Fitting a nanobody to the loops and strands of a cupin barrel

How does a binder hold a site that is mostly loop? On this Cupin 2 barrel domain protein, valines, prolines and phenylalanines sit among charged side chains and exposed backbone. A nanobody has to cover the greasy parts while finding partners for the polar groups it buries.

The target sequence: MNSFKSVGFGIARSSLILAVSMFSTVSFAQVTAPGFVSKPMQVSPITGVEDKEAAFINVSMEPGASSPRHTHPGDCYGAVLEGTVELFVEGKESKRFDAGQAWHNPRGPVHYFKNVGNTPARLVNTLIVDKGKPRTVVEK

The starting nanobody: DVQLVESGGGLVQPGGSLRLSCAASESTLKGYSIAWYRQGPGEQRELVAVIFKDGDTNYADSVKGRFTISRDNAKNMVYLLMSNLRPEDTAVYYCNRDIGGPWGQGTQVTVSS

A model of the two together, with the target as the first chain:
Amino acid sequence: MNSFKSVGFGIARSSLILAVSMFSTVSFAQVTAPGFVSKPMQVSPITGVEDKEAAFINVSMEPGASSPRHTHPGDCYGAVLEGTVELFVEGKESKRFDAGQAWHNPRGPVHYFKNVGNTPARLVNTLIVDKGKPRTVVEK
Amino acid sequence: DVQLVESGGGLVQPGGSLRLSCAASESTLKGYSIAWYRQGPGEQRELVAVIFKDGDTNYADSVKGRFTISRDNAKNMVYLLMSNLRPEDTAVYYCNRDIGGPWGQGTQVTVSS
């Protein structure tokens, strides 16, 4: 459940039932990224492929930190350099990755990472994505 | 991705208000989540508010009830209205539609008596 929803003035359904809906929201803590840092190292064209670009991204995560829930306009290939993270992908069982292990996320599914270890984690992600679009978009 | 342009910061007394603006000149904000982040001296950048493409919003606990994020898709703008400002809200504020950046110069908010 997404923690992005705010408490504001009534939003729910206003026609029949005034904001009585209690299907309230995932807390902000699941969206916020304290202790999560994502830094592009390099963004480059791909030889022979005009509509895509490659982005290499360093990620650091303090123990217990999570990335936001997000998508990419393309594929993500990643590996753990240090520590242990758990990858959560909508529609799939979560999976843990230790240093030296790698994963692939295709375009589409909302996903996020959590540092499930007791020490800082470091990852590298390579995105092969459509040019001209935001590469990492926060999702509900 | 393109960096967005932040504006509207300034020096304000505790309890005051400011409205920050987030603009893009040659890219659309419609269709994407837009988020405001802040970075205080010596701190990591932290998410403070997000507005999703459907207009739903979410806020950090530290700003709930005081900050309001909104969007005007016709003007291609996103705003952060900050009320009841506190010294701990002092930071450079950034907006983006891509959590990895690029990041703009940001807009400085300083809350001091």

All structures and binding outcomes here are computed, not measured. Numbering runs sequentially along each chain, without an antibody scheme, and residues belong to the nanobody unless marked as the target's. Each candidate is built on and compared with the running best, initially the starting design.

Q: In CDR3, G100 grazes target S38 and P40, and G101 grazes target R135. What do G100N and G101A do?

A: Predicted stability is about the same, so the starting design stays. In a shifted pose, N100 hydrogen bonds to target S38 and T136 and meets target I57, while A101 has no steady contact. The added contacts bring no net gain.

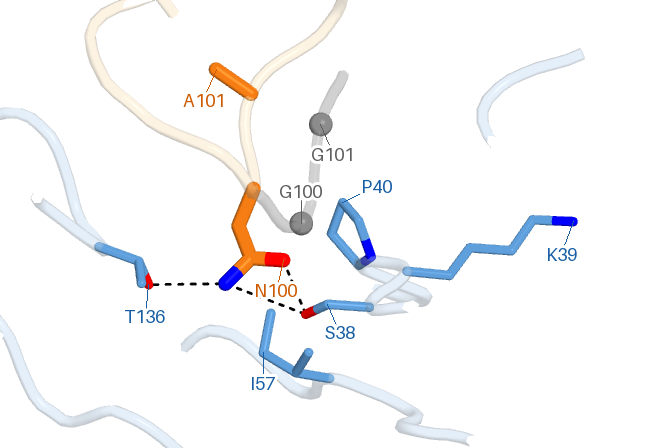
G100N and G101A near target S38, P40, I57 and T136, with old side chains gray, new ones orange and target residues blue. Here and below, any dashes link polar atoms that lie close in one sampled model; some don't hold up in repeat predictions, and the text doesn't count them.

Q: Y32 in CDR1 rests on target P134 and V137. I99 in CDR3 touches target F36, P68 and T136, pairing backbones with that threonine. What about Y32L with I99A?

A: They are predicted to destabilize the complex greatly. No reliable pose emerges. Both side chains shrink, so lost packing is a plausible cause.

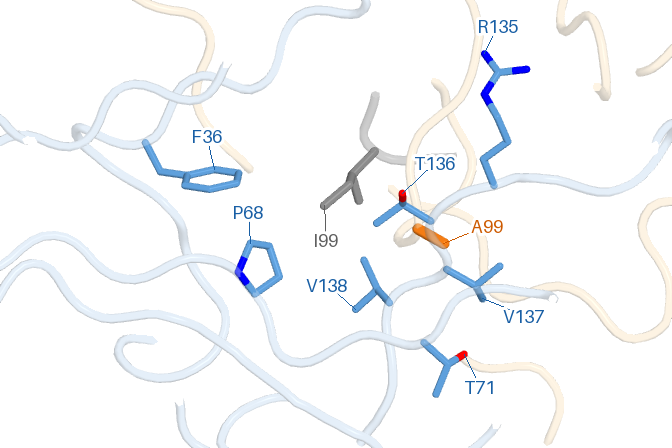
I99A laid onto the earlier pose, near target F36, P68 and T136.

Q: In CDR2, F52 lies against target E139 and K140, and D56 forms a salt bridge with that lysine. How do F52H and D56F fare?

A: Strong destabilization is predicted, and the nanobody cannot be placed with confidence. Losing a greasy ring at 52 and a charge at 56 may loosen its hold on the target's tail.

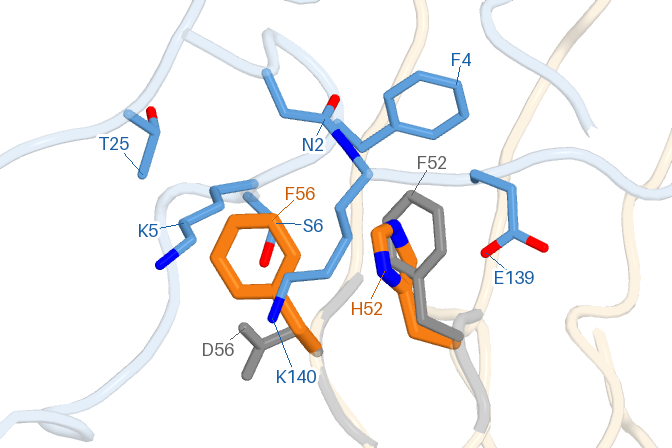
F52H and D56F laid onto the earlier pose, with target residues including E139 and K140.

Q: D56 pairs with target K140, and R97 in CDR3 leans on target P134. What follows from D56Q and R97M?

A: The modelled complex is about as stable as before, and neither change is kept. Q56 hydrogen bonds to the lysine, M97 still meets the proline, and V2 reaches target K133. The replacements seem to do similar jobs.

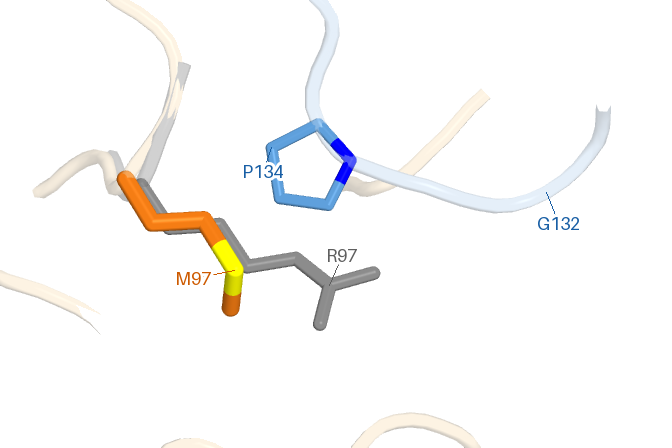
R97M beside target G132 and P134.

Q: V50 in CDR2 brushes target V138, as G100 does target S38 and P40. What happens with V50L and G100D?

A: This candidate is predicted to stabilize the complex and becomes the running best. L50 touches target V31, while D100 hydrogen bonds to target S38 and T136 and rests on target I57. Aspartate plausibly suits those hydroxyls, though either change could be responsible.

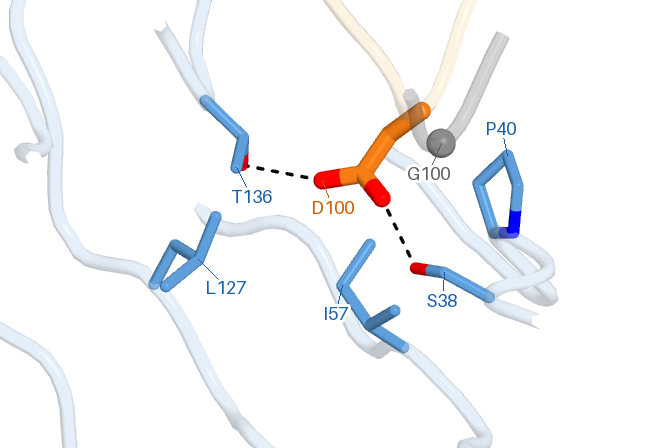
G100D among target S38, P40, I57 and T136.

Q: Y59 in CDR2 skims target F28, while I99 sits against target F36, P68 and T136. What do Y59K and I99S bring?

A: The prediction is a large destabilization, with no dependable pose. Small, polar serine probably suits these nonpolar neighbors poorly, although K59 may contribute.

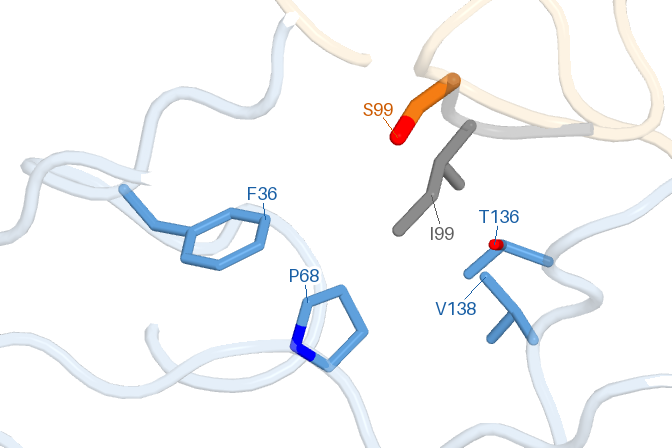
I99S laid onto the earlier pose, near target F36, P68, T136 and V138.

Q: D56 pairs with target K140, and D100 bonds to target S38 and T136. How do D56Y and D100Y compare?

A: They are predicted to destabilize the complex. Y56 touches the lysine without a salt bridge. Y100 spreads over a patch including target F36, V59 and L127 and bonds to target N125, but the pose shifts and I99 loses its backbone bond to target T136. These losses may outweigh the added packing.

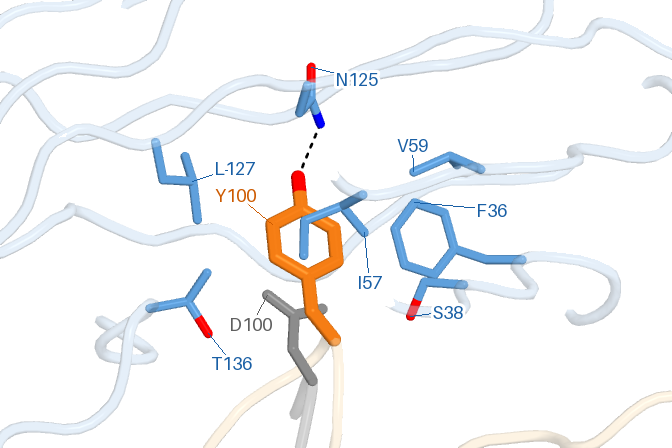
D100Y among target F36, S38, I57, V59, N125 and L127.

Q: R97 and D98 in CDR3 touch target P134, and D98 hydrogen bonds to the backbone of target R135 and T136. What about R97W with D98L?

A: Destabilization is the computed result. W97 stays on the proline, but L98 lies against target V31 and V138, and I99 loses its backbone pairing. Leucine's side chain cannot hydrogen bond, which probably weakens CDR3's anchorage.

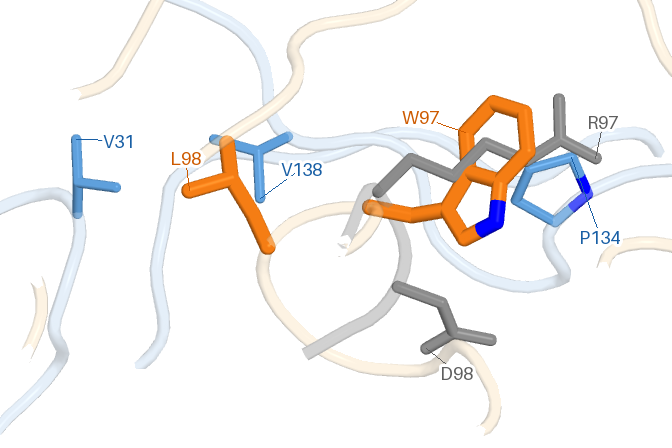
D98L and R97W near target V31, P134 and V138, with the old binder laid onto the new pose.

Q: R97 rests on target P134, and G101 lightly meets target R135. Where do R97Y and G101K lead?

A: This pair is predicted to destabilize the complex. Y97 keeps the proline contact, and K101 bonds to the backbone of target K133 but sits near target R135. Repulsion between positive charges may be the cost, along with a shift that takes framework L47 off target V31 and T32.

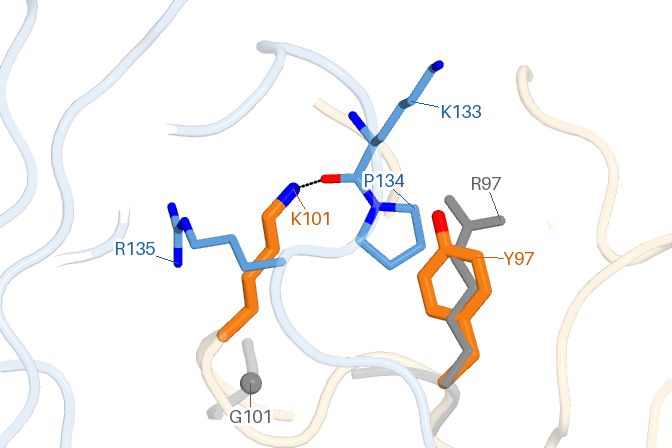
R97Y and G101K near target K133, P134 and R135, with the old binder laid onto the new pose.

Q: L50 touches target V31, and D100 bonds to target S38 and T136. What do L50V and D100N do?

A: They are predicted to stabilize the complex, giving a new running best. V50 touches target V31 and V138, F52 also gains target V138, and N100 bonds to target S38 and rests on target P40. A neutral amide may be easier to bury than a charge. Only G100N now differs from the start, suggesting that G101A offset its benefit in the first candidate.

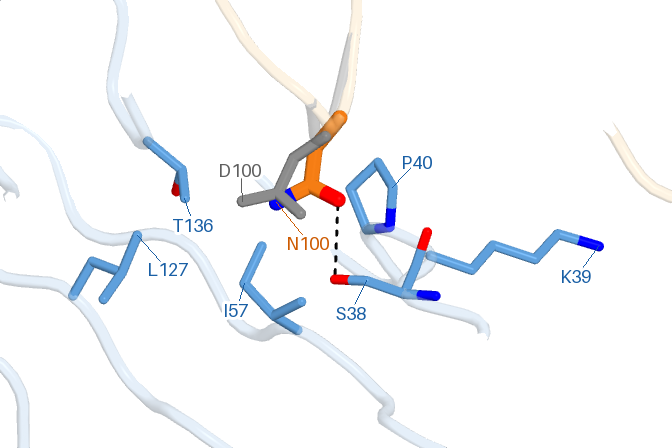
D100N among target S38, P40, I57 and T136.

Q: F52 covers target V138, E139 and K140, while N100 meets target S38 and P40. How do F52W and N100W fare?

A: The complex is predicted to be greatly destabilized. W52 adds target V26 and V31, and W100 reaches target F36, I57, H72 and T136 while bonding to target S38. The pose shifts and N58 leaves target V31, so the bulky rings may spoil the overall fit.

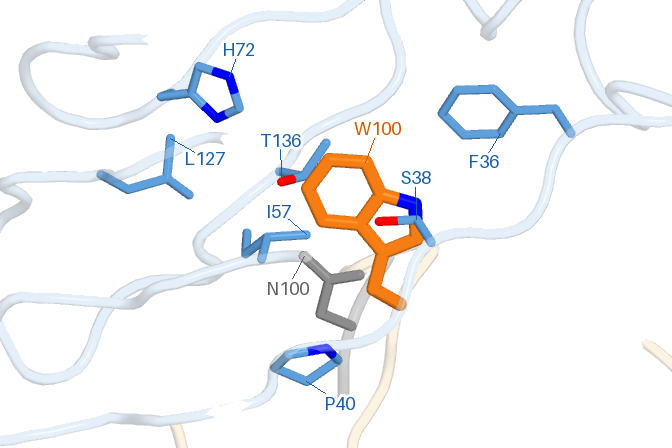
N100W among target F36, S38, I57, H72 and T136.

Q: K30 in CDR1 has no steady contact, and G101 grazes target R135. What comes of K30R and G101S?

A: They are predicted to destabilize the complex sharply. R30 stays free, S101 bonds to target R135, and N100 leaves target P40, though other contacts form. The contacts do not explain so large a drop; perhaps the loop needs glycine's flexibility.

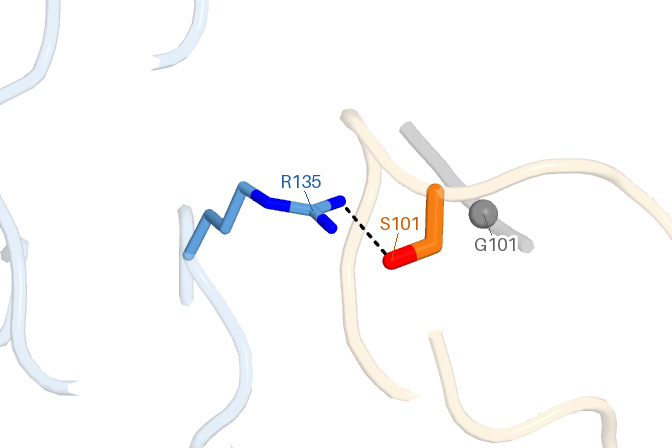
G101S beside target R135.

Q: G31 in CDR1 has no lasting contact, while I99 touches target F36 and T136. What about G31I with I99V?

A: The pair is predicted to stabilize the complex and is carried forward. I31 has no steady partner, and V99 keeps its packing and backbone bond with target T136. As the pose shifts, D98 and N100 regain hydrogen bonds to that threonine. Valine may let CDR3 settle while remaining branched and greasy, but an indirect effect of I31 is possible.

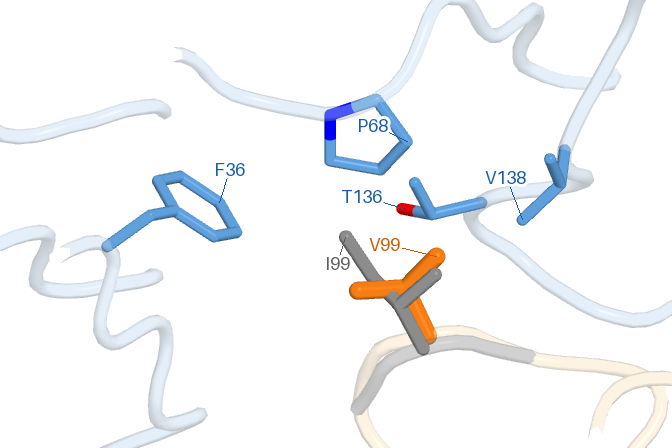
I99V near target F36, P68, T136 and V138.

Q: Y32 lies on target P134 and V137, and F52 on target V138 through K140. What happens with Y32W and F52Q?

A: Severe destabilization is predicted, and no convincing pose appears. Tryptophan may crowd its spot, or glutamine may be a poor substitute for a flat ring.

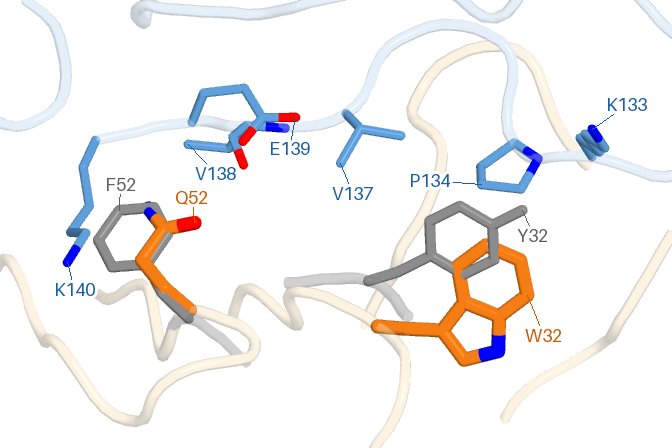
F52Q and Y32W laid onto the earlier pose, near target P134 and V137 through K140.

Q: In CDR2, V50 touches target V138 and N58 touches target V31. What do V50L and N58M do?

A: They are predicted to destabilize the complex heavily. L50 keeps its contact, but M58 has no steady partner, and framework Q44 leaves target V37 as the pose shifts. Since L50 appeared in an earlier improvement, N58M is the likelier cause, though it is not tested alone.

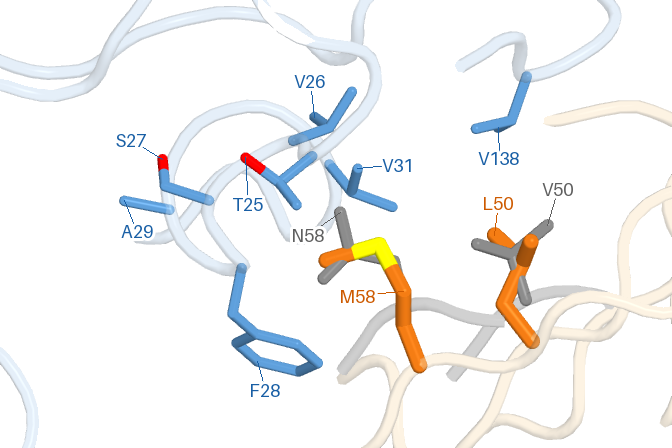
N58M and V50L near target F28, A29, V31 and V138.

The best design overall carries G31I, I99V and G100N. It is predicted to form a far more stable complex than the start, with a confidently modelled interface.

Its sequence: DVQLVESGGGLVQPGGSLRLSCAASESTLKIYSIAWYRQGPGEQRELVAVIFKDGDTNYADSVKGRFTISRDNAKNMVYLLMSNLRPEDTAVYYCNRDVNGPWGQGTQVTVSS

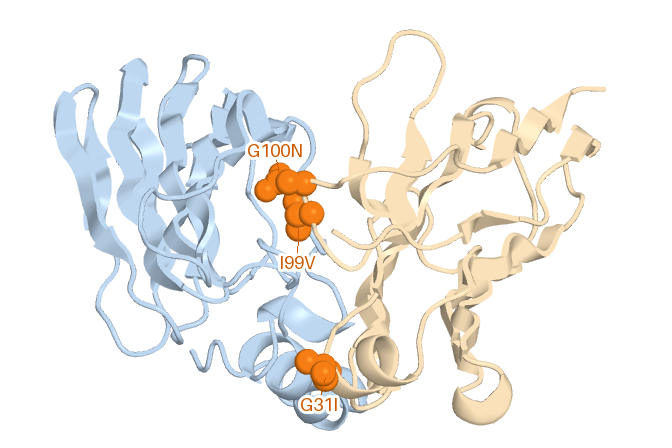
The whole final complex, with the target pale blue, the binder pale orange and side chains that differ from the start as orange spheres.

The predictions favor a binder that follows the target's tail from P134 to K140. CDR3 supplies the central hydrogen bonds: aspartate at 98 for the target backbone, a branched nonpolar residue at 99 pairing backbones with target T136, and a compact asparagine at 100 for target S38 and T136. Y32 and F52 lay rings along the tail, while V50 and N58 cover target valines. D54 and D56 meet target K140, although glutamine at 56 appears tolerated alongside methionine at 97.

Because the changes come in pairs, individual warnings are tentative. Still, the predictions favor keeping glycine at 101 and the original rings at 32 and 52, and avoiding leucine at 98, alanine or serine at 99, and large aromatics at 100, even where these add contacts.